The starting design was a 75-residue minibinder that lay with its first strand along a strand of the target, a fimbrial chaperone protein from Gammaproteobacteria. All structures here were computed, and every effect on binding is a prediction, not a measurement.

Target sequence: MNVQQMAMSLFSIFGGKQFCKYCNNGNKRVYPSDQPYVNVQLNNVGDVPALMQAWIDMGDPDASPEQINAPFLITPPIARIEGNKGQTLRLTYTGEPLPSDRESIFYLNVMDIPPNPKDKSKNYLQIALRSRIKLFFRPITLSMPLEAAFQQVKWKIVGKQVVAENPTPYYITYSNIELLQGKNNVTLPRAGMVAPFSQASFNVNHSLKQVKNINWTVINDYGGRQTGTSPLQ

Starting binder sequence: DDLEIDLYIKLNFKDKDEKEVAEEVKKQFLDKFGDYEEFEIKVKNKGDKVEIFVKFFVNGVNIRFKFTIESDDDE

Binder residues E4, D6, Y8, K10 and N12 formed backbone hydrogen bonds with target R132, R130, A128, Q126 and Y124, respectively. The intervening side chains, with the binder's first helix and fourth strand, covered a hydrophobic surface that included target L125, I127, L129, V3, M6, L10, F11 and F14. Acidic binder residues paired with target R130, R132, K134, R190 and R225.

Grafting F to L at position 29 and F to V at position 33 onto the starting design greatly loosened its predicted grip. Both helix phenylalanines had rested against target F11, with binder F29 also reaching target L10 and binder F33 reaching target F14. Shrinking both may have left this patch poorly covered, but the mutant could not be placed reliably on the target.

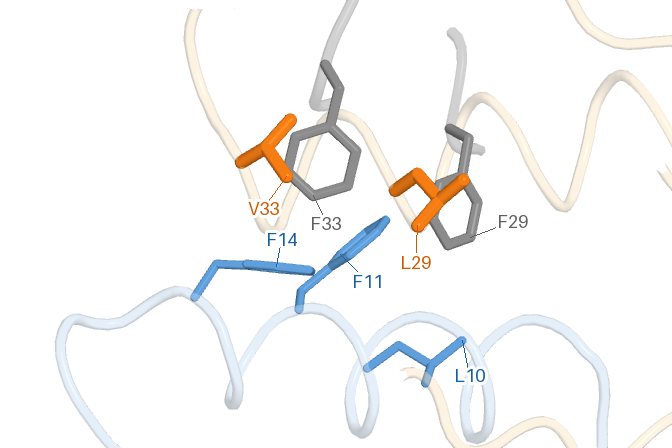
F29L and F33V overlaid on the earlier pose near target L10, F11 and F14, with old side chains gray, new ones orange and target residues blue. The close-ups each come from a single predicted structure, whose polar contacts are dashed; the text counts only contacts that most of the models share.

A mutant with D to S at position 1, L to A at 7 and Q to L at 28 was predicted to bind about as strongly as the starting design, which remained the current lead. The terminal serine gave up the salt bridge to target R225. The strand alanine met target F14 where leucine had met L129, and the helix leucine added target V3 to the existing contact with target A7. Gains and losses may have cancelled.

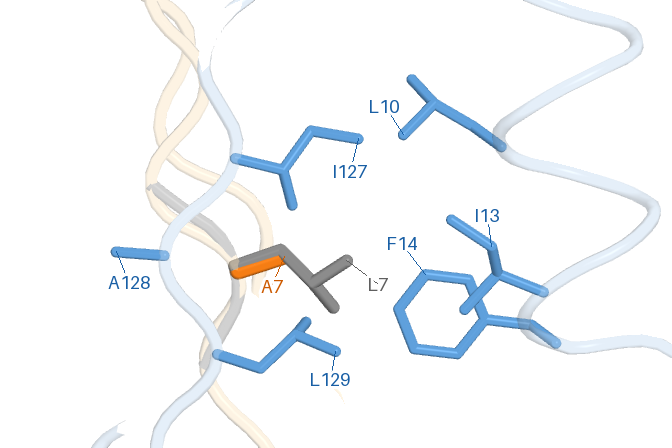
L7A beside target F14, I127 and L129.

With D to V at position 1, E to D at 4 and I to D at 9, the binder was expected to hold the target far less firmly. No trustworthy pose emerged. Binder D1 and E4 had paired with target R225 and R132, while binder I9 had sat against target L10 and I127. Burying a carboxylate between those hydrophobic residues was a plausible cost, though it was not tested alone.

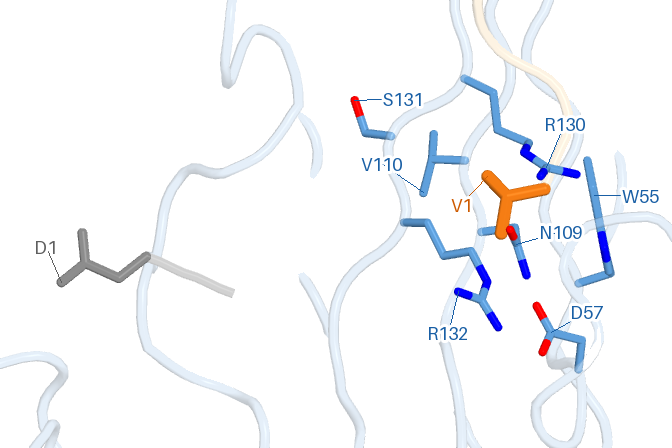
D1V overlaid on the earlier pose near target W55, R130 and R132.

In the mutant with N to V at position 12, Q to L at 28 and E to D at 37, predicted recognition of the target improved, and this became the current lead. Valine, which favors strands, kept the backbone bond and packing with target Y124. The helix contact at position 28 moved from target A7 to V3, and the loop aspartate lost a marginal touch on target P189. Binder D73 also engaged target K120 and Y124, while binder D1 released target R225. No single substitution could be credited.

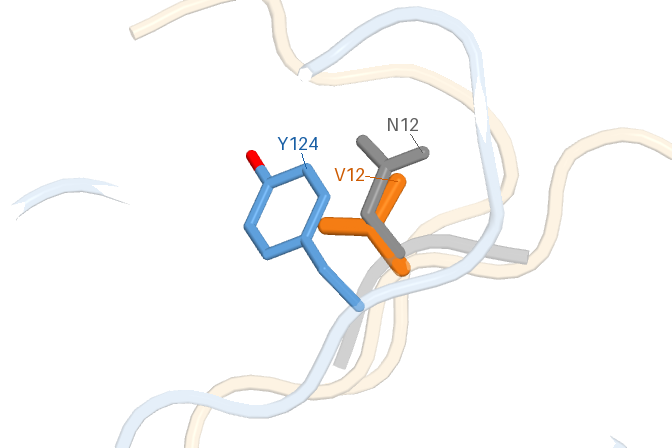
N12V beside target Y124.

Introducing D to E at position 2, D to P at 6 and F to L at 29 sharply loosened the current lead's modelled grip. The glutamate kept the salt bridge to target K134. Proline retained a backbone bond to target R130 but lost the salt bridge, and its missing amide hydrogen probably suited a paired strand poorly. The leucine no longer made lasting contact with target L10 or F11.

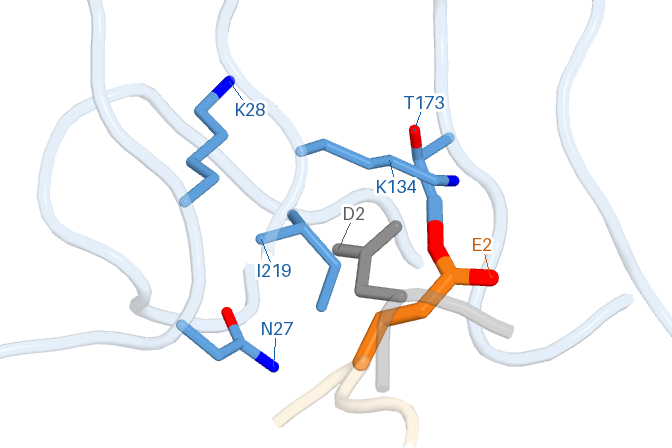
D2E among target N27, K134 and T173.

A mutant with I to M at position 5, I to P at 9 and K to L at 10 was computed to bind far more weakly than the current lead. Methionine traded target S131 for F19 and L129, and leucine preserved the backbone bond to target Q126. Proline, however, only grazed target L10 and I127, where isoleucine had packed. Its ring may have disturbed the middle of the strand as well as removing hydrophobic bulk.

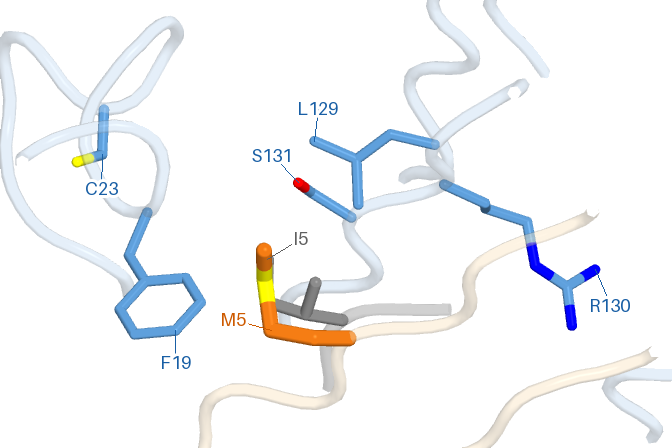
I5M near target F19, L129 and S131.

With D to T at position 6 and K to I at 14, the binder held the target more firmly in the predictions and became the current lead. Threonine kept the backbone bond to target R130 without the salt bridge. The loop isoleucine lost a hydrogen bond to target K120 but still contacted target S121, K122 and N123. Elsewhere, binder K66 paired with target D62 and binder D73 disengaged. Threonine's preference for strands may have helped, as may removing a positive charge beside two target lysines.

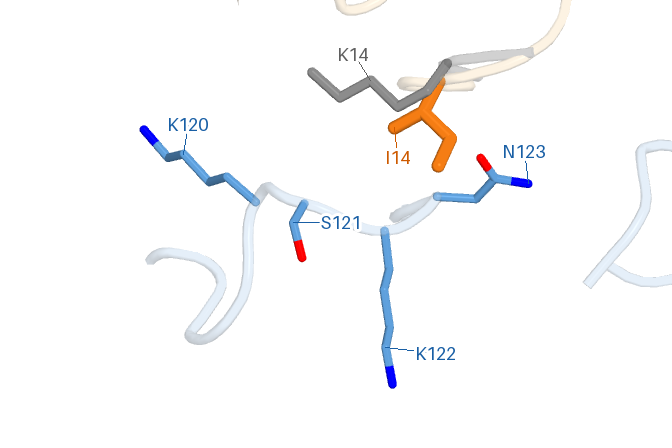
K14I beside target K120, S121, K122 and N123.

In the mutant with E to Y at position 4, L to Q at 11 and F to E at 29, predicted recognition was far poorer than in the current lead. Tyrosine stayed against target R132 but could not form the salt bridge. Glutamine kept target L125 but lost M6, and glutamate left target L10 and F11. The binder shifted as a whole, consistent with polar groups being unwelcome on this hydrophobic face.

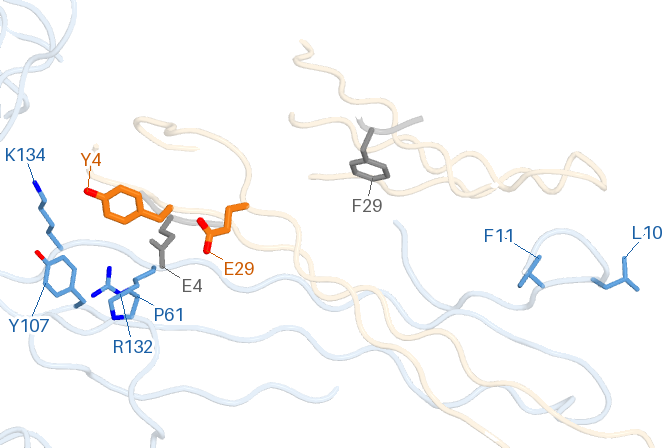
E4Y and F29E with target R132, K134, L10 and F11.

Grafting T to V at position 6 and V to I at 12 onto the current lead greatly weakened its expected hold. Both strand residues kept their backbone bonds and packed against their partners, target R130 and Y124. The salt bridge from binder K66 to target D62 disappeared, but the contacts did not account for so large a drop.

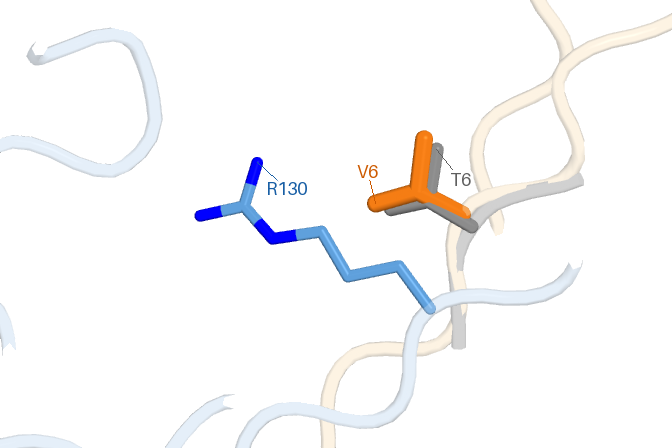
T6V beside target R130.

A mutant with V to K at position 12 and I to P at 63 was predicted to bind far more weakly than the current lead. Lysine kept the contacts with target Y124 and added a hydrogen bond to the backbone of target K120, although it brought positive charge near a basic loop. Proline lost the packing on target F14 and may have distorted the binder's fourth strand.

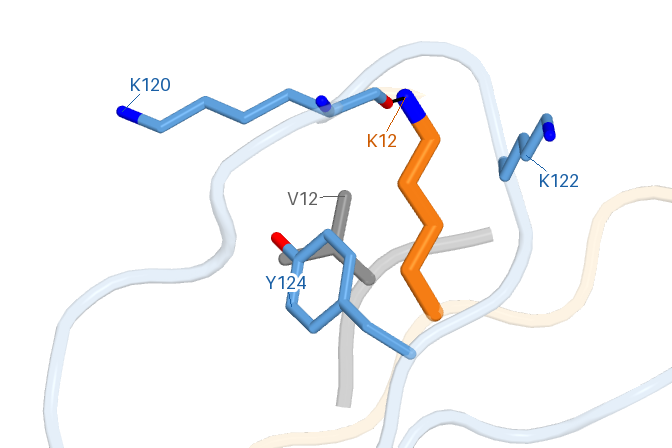
V12K near target K120, K122 and Y124.

With E to Y at position 4, V to D at 12 and N to Q at 62, the modelled binder held the target much less firmly. Its placement was too uncertain to assign new contacts. The original residues had supplied a salt bridge to target R132, packing on target Y124 and a hydrogen bond to target R190, respectively. Losing that charge pair and introducing aspartate, a poor strand former, could both have contributed.

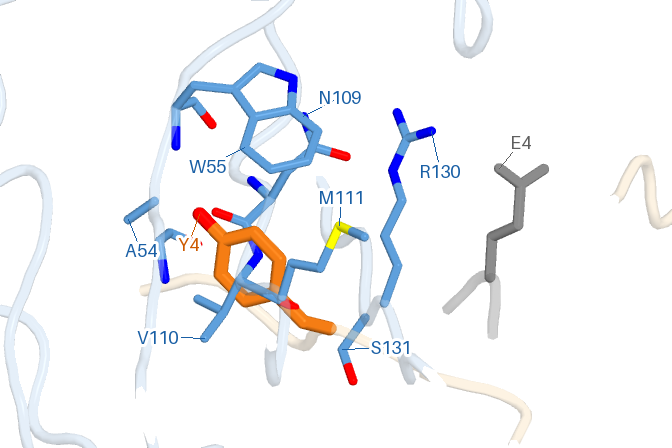
E4Y overlaid on the earlier pose near target W55, M111 and R130.

In the mutant with L to A at position 7, L to M at 11 and F to V at 29, predicted recognition improved, making it the current lead. Alanine met target F14 where leucine had met I127, and methionine preserved the packing on target M6 and L125. Valine lost target L10 and only brushed F11, so an aromatic ring at binder position 29 was dispensable in this setting. Binder I5 also reached target F14, and binder D15 bonded to target N123. The smaller side chains may have let the hydrophobic surfaces settle together differently.

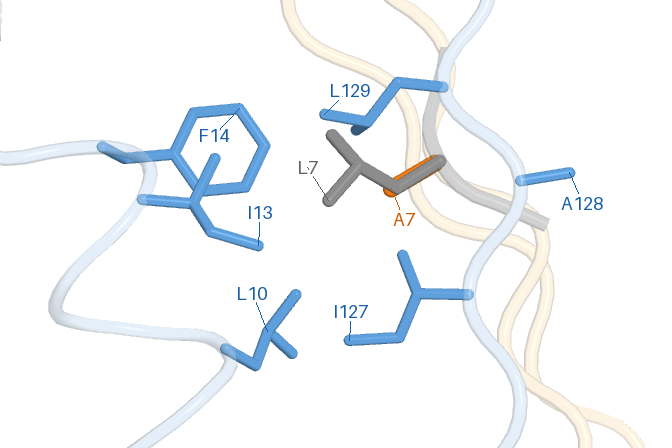
L7A near target L10, F14 and I127.

Adding K to E at position 32 and V to L at 58 left the current lead's predicted grip essentially unchanged, and neither was kept. The helix glutamate packed on target F11 as lysine had, suggesting that the aliphatic stem mattered more than the charge. The leucine, in the third strand, only just reached target F14, which binder A7 no longer contacted.

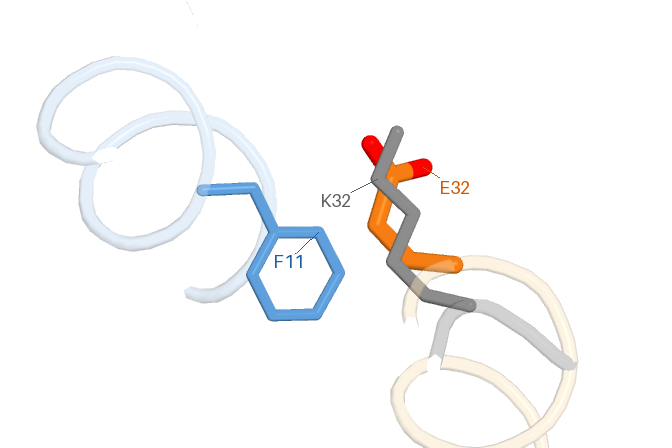
K32E beside target F11.

A mutant with E to I at position 24, E to Y at 38 and D to T at 74 was computed to bind more weakly than the current lead. Isoleucine kept the contact with target V3, and position 74 remained without a steady partner. The loop tyrosine packed on target P189 and R190 and bonded to their backbone, but the salt bridge to R190 was gone, as was its contact with binder F57. That arginine may have been better served by a carboxylate.

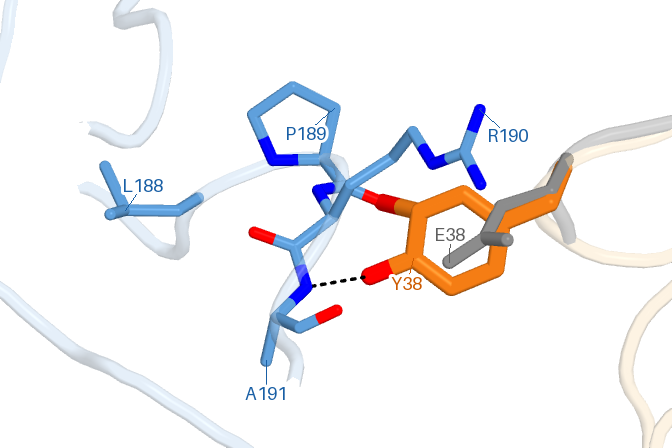
E38Y near target P189 and R190, with the earlier binder overlaid on the new pose.

With D to N at position 2 and T to I at 6, the binder was expected to hold the target about as firmly as the current lead, which was retained. Asparagine replaced the salt bridge to target K134 with hydrogen bonds, and isoleucine kept threonine's contacts with target R130. Since a branched hydrophobic residue was tolerated here, V to I at 12 seemed the likelier cause of the earlier drop seen alongside T to V at 6, though the backgrounds differed.

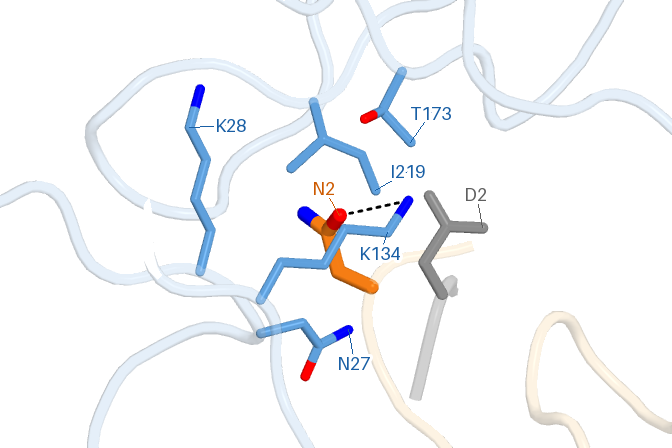
D2N near target N27, K134 and T173.

The best design was therefore the mutant that introduced A7, M11 and V29 into the binder, carrying forward V12, L28, D37, T6 and I14. It had a confidently modelled interface and was predicted to bind far more strongly than the starting design.

Final binder sequence: DDLEITAYIKMVFIDKDEKEVAEEVKKLVLDKFGDYDEFEIKVKNKGDKVEIFVKFFVNGVNIRFKFTIESDDDE

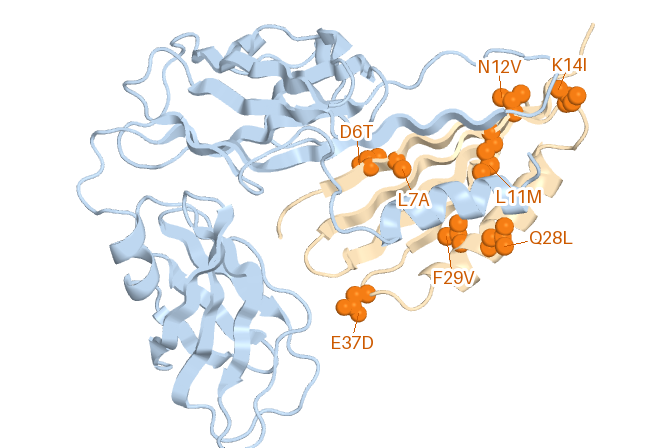
The final complex, with the target pale blue, the binder pale orange and side chains that differ from the start shown as orange spheres.

Overall, the predictions favored an unbroken binder strand paired with target Y124 to R132, with uncharged, branched residues at binder positions 6 and 12 (threonine and valine in the best design). Its hydrophobic face carried isoleucine at 5 and 9, alanine at 7, methionine at 11 and phenylalanine at 13, followed by isoleucine at 14 against the target's basic loop. Binder F33, I63, F65 and F67 covered target L10, F11 and F14, while position 29 could be as small as valine. At the rim, the favored designs kept glutamates at binder positions 4 and 38 for target R132 and R190, whereas charge at 2, 6 and 32 appeared negotiable.

Because substitutions were always combined, the cautions remain inferences. The predictions argued against proline in the contacting strands, polar or charged residues at binder positions 9, 11 and 29, shrinking 29 and 33 together, and replacing V12 with isoleucine, lysine or aspartate.